Engineer: What surface does this nanobody cover on its target, an MmcQ/YjbR family DNA-binding protein from Actinomycetes?

The target sequence is MDDAQLYEVAFTHALELPGAEERPFAPGWTAVRVAEKWFMVATERQGQQLINVKATPDDITALRQAYTSIQPGYHMNKTHWISITAGDDMSAQFVRELITDSYALIVAALPRAKRPYLSAPYLAN

The starting nanobody is QVQLQESGGGLVQAGGSLRLSCAASERISSLSVMGWFRQGPGKEREFAAAILIDLGGTYYADSVKGRFTISRDNDKNTVYLQMNSLKPDDTAVYYCAAAPELDVFDPDDEDDYDYWGQGTQVTVSS

Analyst: It covers a patch of loops, strands and a little helix, where aromatic side chains lie beside lysines. The structures and binding effects discussed here all come from computation, not measurement. Each step builds on the best design so far, the parent.

Engineer: What happens with E101Q, D103Y and F105V in CDR3?

Analyst: Binder E101 hydrogen-bonds to target N77, and F105 rests on target W38. D103 forms a salt bridge with target K54 and hydrogen bonds with H80 and W81. The variant ranks worse and has no reliable pose. Losing the aspartate's network may contribute, but the changes cannot be separated.

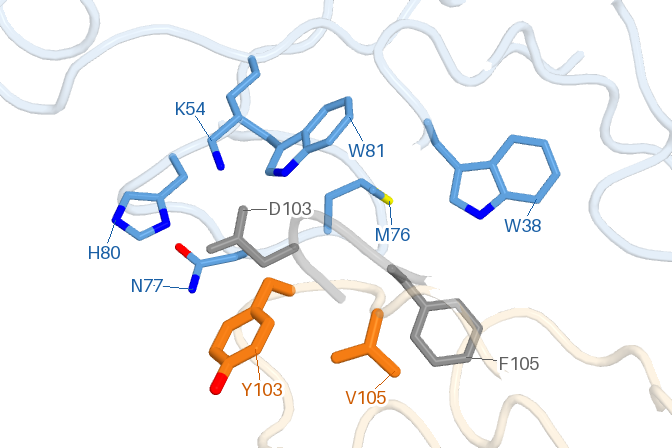
D103Y and F105V are overlaid on the parent's pose near target W38, K54, H80 and W81, with old side chains gray, new ones orange and target residues blue. The close-ups each come from a single predicted structure, whose polar contacts are dashed; the text counts only contacts that most of the models share.

Engineer: What about L52D, E101T and D106K?

Analyst: L52, in CDR2, touches target F25, E101 bonds to target N77, and D106 lies against target E36 and K37. Predicted affinity falls, and the binder's placement is uncertain. An acid beside the F25 ring may cost more than any relief of repulsion from E36.

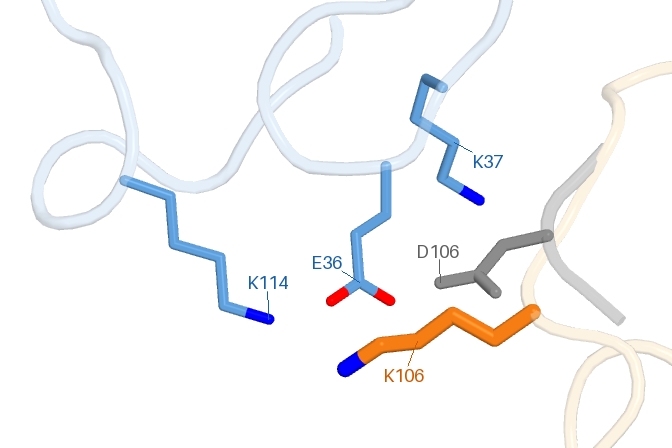
D106K is shown with target E36, K37 and K114.

Engineer: And L55A with F105Y?

Analyst: L55 nestles among target F25, A26, W29 and H75, while F105 meets target W38. The pair is predicted to destabilize the complex. No dependable geometry emerges, though alanine could underfill its site, or the added hydroxyl could fit poorly.

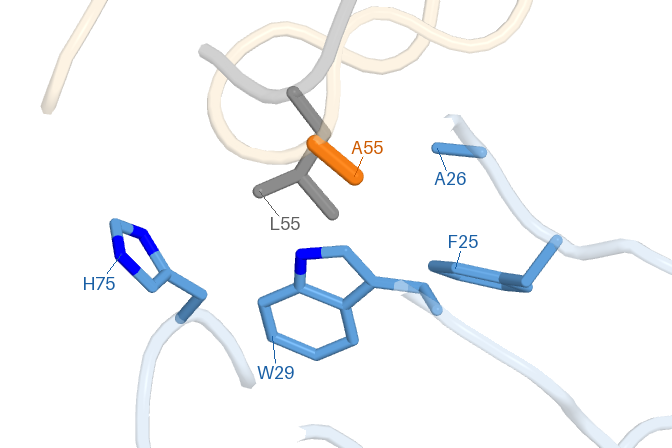
L55A is shown among target F25, A26, W29 and H75.

Engineer: What does D108E do?

Analyst: D108, in CDR3, sits near the like-charged target E36. Computed binding is essentially unchanged, so the parent stays. The glutamate keeps the charge and finds no lasting partner.

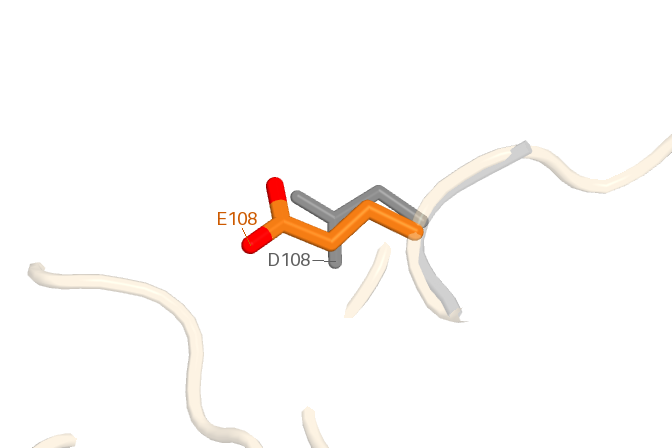
D108E is shown with no target residue close enough to draw.

Engineer: How do D103F, F105R and D109Q fare?

Analyst: D103 and D109 pair with target K54 and K37 respectively, and F105 leans on target W38. The modelled interaction gets weaker, without a trustworthy pose. Giving up both charge pairing and aromatic packing is a plausible cause.

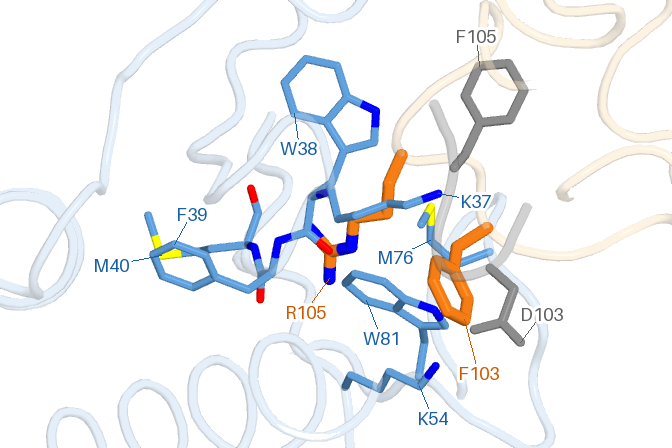
D103F and F105R are overlaid on the parent's pose near target K37, W38, K54 and W81.

Engineer: Suppose the changes are G56Q, D103P and D109G.

Analyst: G56, in CDR2, grazes target P27, and the aspartates pair with those same lysines. Computed binding goes down. The new contacts are unresolved, but neither proline nor glycine can form a salt bridge, which may matter.

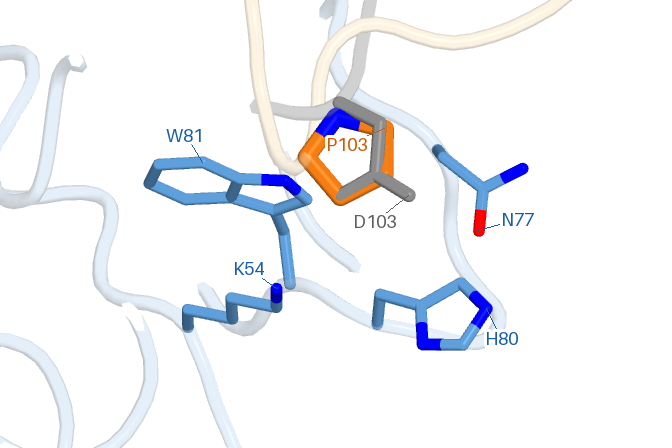
D103P is shown with target K54, N77, H80 and W81.

Engineer: What about A99I?

Analyst: A99, in CDR3, has no persistent contact with the target. Predicted affinity rises, and this variant becomes the parent. Isoleucine makes no steady contact either, so the contacts do not explain the gain. Its bulk might support the loop's shape.

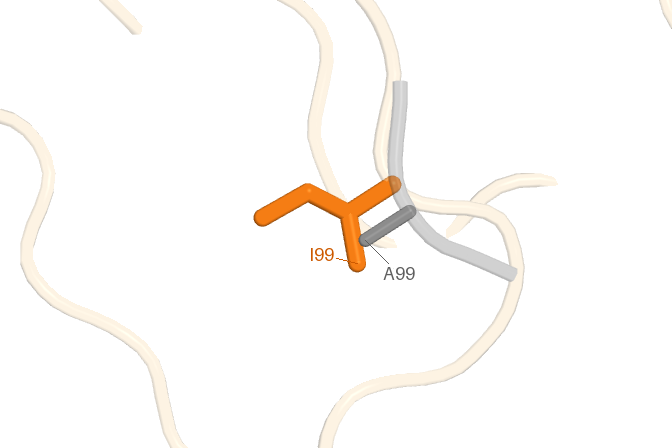
A99I is shown without any nearby target residue.

Engineer: And D54N together with D108E?

Analyst: D54, in CDR2, hydrogen-bonds to target H75, while D108 has no regular partner in this parent. The step is predicted to stabilize the complex, and both changes carry forward. N54 only brushes H75. Elsewhere, binder F105 gains contact with target F25, and binder L55 loses target A26. Since D108E was neutral earlier, D54N is the likelier contributor, although it is not isolated here.

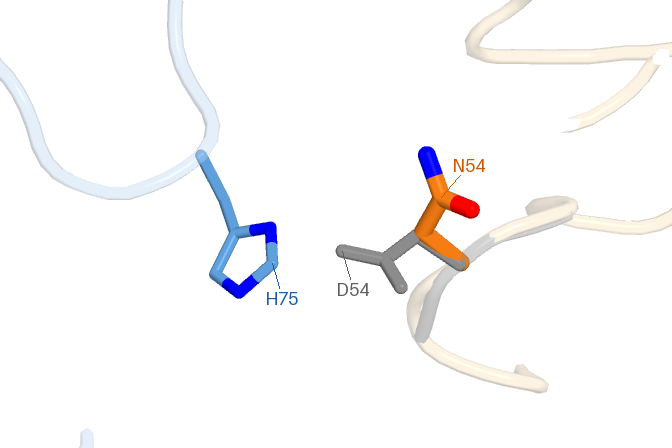
D54N is shown beside target H75.

Engineer: What does L52A do alone?

Analyst: L52 lies against target F25. Predicted affinity falls sharply, and no convincing pose remains. Alanine is probably too short to cover the ring. The earlier variant containing L52D also fits a need for nonpolar bulk here.

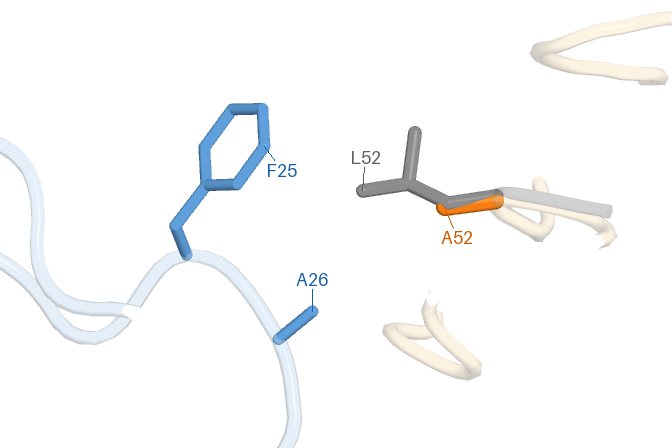
L52A is shown with target F25 and A26.

Engineer: How about G57V?

Analyst: G57, in CDR2, skims target F25, A26 and P27. This ranks far worse, and the binder cannot be placed with confidence. Valine may crowd that target loop or resist a backbone shape that glycine allows.

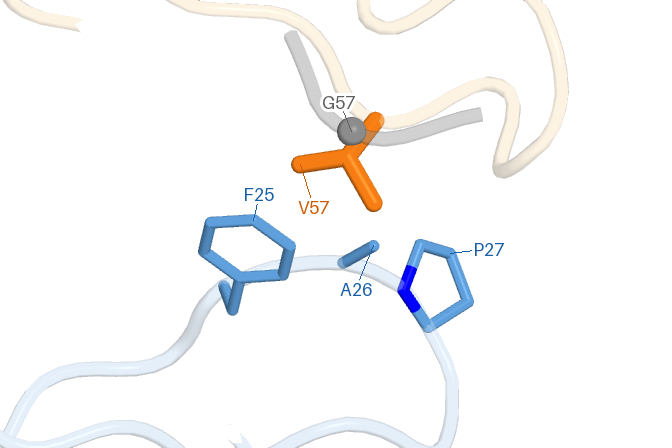
G57V is overlaid on the parent's pose beside target F25, A26 and P27.

Engineer: And N54T?

Analyst: Binder N54 lightly touches target H75. Computed binding goes down. Threonine touches H75 just as lightly, so the contacts give no explanation. Its branching near the backbone might suit the loop less well.

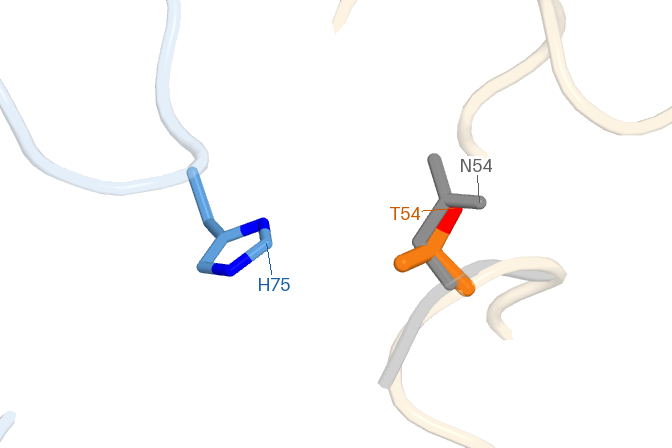
N54T is shown next to target H75.

Engineer: What follows from S30N, T58I and D114E?

Analyst: They lie in CDR1, CDR2 and CDR3 respectively, and none of the old residues holds a contact with the target. The modelled interaction gets stronger, so all three join the parent. The new residues hold none either. Any effect is presumably indirect and cannot be assigned to one change.

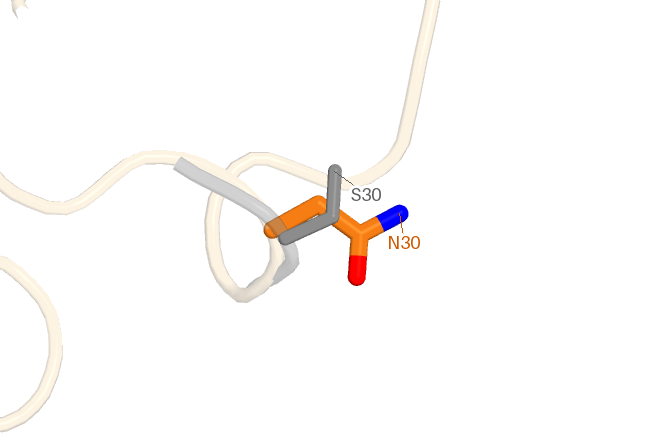
S30N is shown with no target residue in range.

Engineer: What about I99K with P100R?

Analyst: Neither CDR3 residue steadily engages the target. The variant ranks worse. The new side chains also lack partners, but binder P107 now presses on target W38, and binder F105 loses target F25. That suggests a less favorable arrangement of the loop.

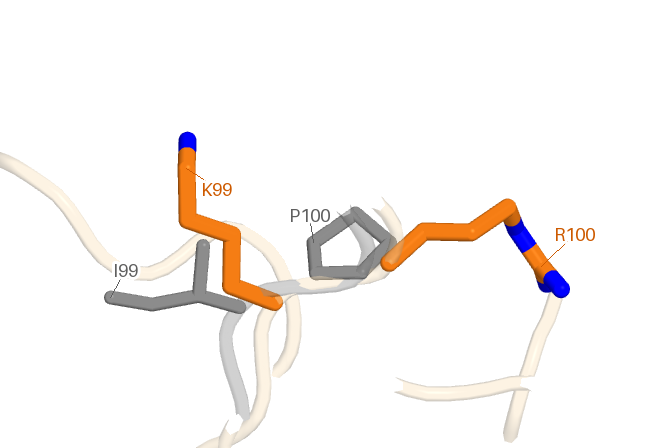
I99K and P100R are shown without nearby target residues.

Engineer: How does L55M fare?

Analyst: In this parent, L55 contacts target F25, W29 and H75. The change is predicted to destabilize the complex greatly. Methionine reaches the same residues, so the partners alone do not explain it. Leucine's branched, less flexible side chain may fit these rings more closely.

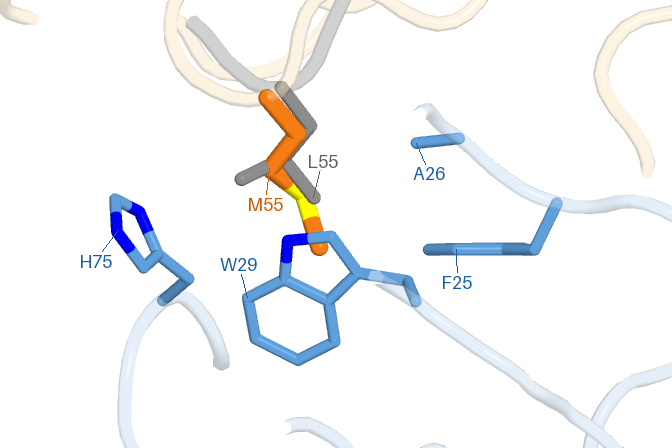
L55M is shown among target F25, A26, W29 and H75.

Engineer: And L55Q, L102A and F105V together?

Analyst: L55 occupies that aromatic site. L102 touches target M76 and shares a backbone hydrogen bond with target N77, while F105 spans target F25 and W38. Computed binding goes down steeply, with no credible pose. Each change removes nonpolar surface, a likely cost, though their shares are unknown.

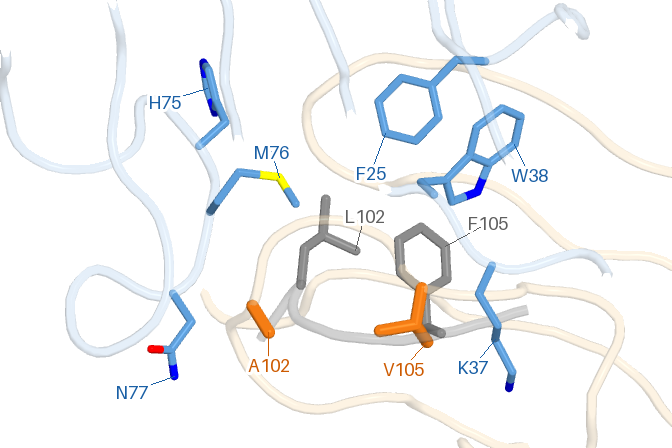
L102A and F105V are overlaid on the parent's pose near target F25, W38, M76 and N77.

Engineer: What does L55T do?

Analyst: The leucine again starts against target F25, W29 and H75. The modelled interaction gets much weaker. Threonine keeps W29 and H75 but loses F25, and binder D103 no longer rests on target N77. A shorter, more polar side chain probably fills the site poorly. With the methionine result, this suggests that shape matters as well as hydrophobicity.

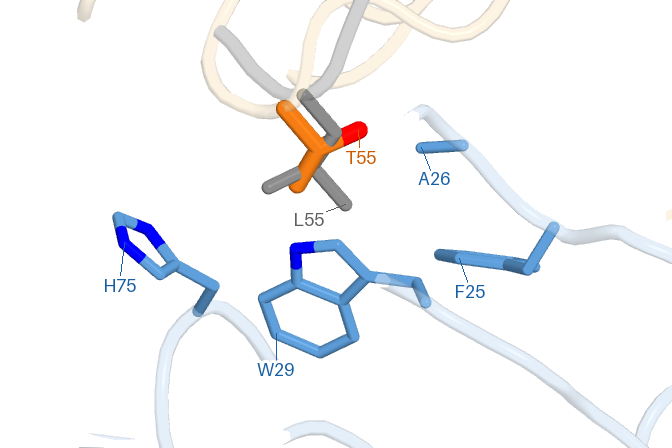
L55T is shown with target F25, A26, W29 and H75.

Engineer: What about G57F, D106E and P107I?

Analyst: G57 skims target F25, A26 and P27, D106 lies against target E36 and K37, and P107 grazes target W38. Predicted affinity falls a long way, and the pose is unresolved. Crowding at position 57 would agree with G57V, but the CDR3 changes may also contribute.

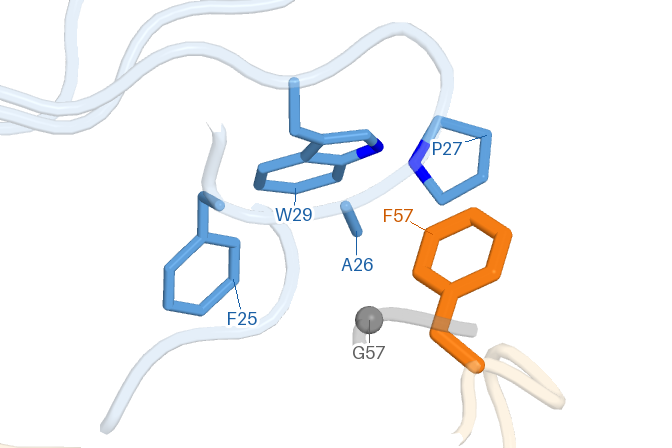
G57F is shown near target F25, A26, P27 and W29.

Engineer: Which design ranks best overall?

Analyst: The one carrying S30N, D54N, T58I, A99I, D108E and D114E. It ranks far better than the start, and its interface is predicted with moderate confidence.

Its sequence is QVQLQESGGGLVQAGGSLRLSCAASERISNLSVMGWFRQGPGKEREFAAAILINLGGIYYADSVKGRFTISRDNDKNTVYLQMNSLKPDDTAVYYCAAIPELDVFDPEDEDDYEYWGQGTQVTVSS

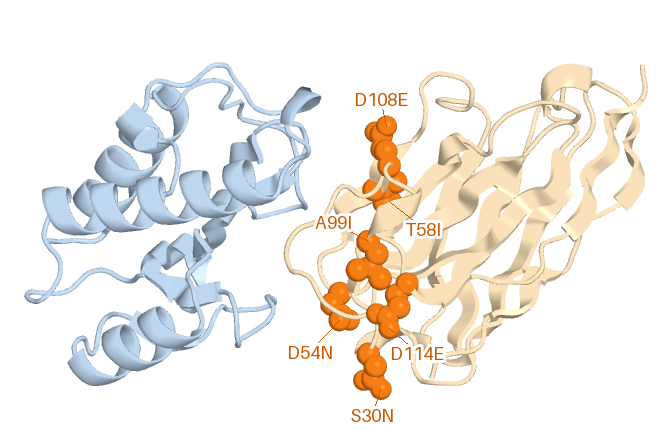
The whole final complex is shown with the target pale blue, the binder pale orange and side chains that differ from the start as orange spheres.

Engineer: So what does this target want from a binder?

Analyst: The predictions favor a close nonpolar fit around target F25 and W29. The clearest evidence is in the binder's CDR2, where single changes support leucine at 52 and 55 and glycine at 57. Asparagine ranks above threonine at 54.

In CDR3, they favor L102 against target M76, F105 across target F25 and W38, and acids facing the target's lysines: D103 at K54, and D109 and D112 at K37. That rests on modelled contacts and combined changes, so it is less certain. D112 is never varied, nor are Y59, which bonds to the backbone of target F25, and V104, which touches target K37, K54 and I106.

The predictions argue against shrinking or reshaping the CDR2 leucines, adding bulk at 57, stripping the acids that face lysines, or making both 99 and 100 basic. The predicted gains come at the edge of the interface or away from it, with the central side chains left intact.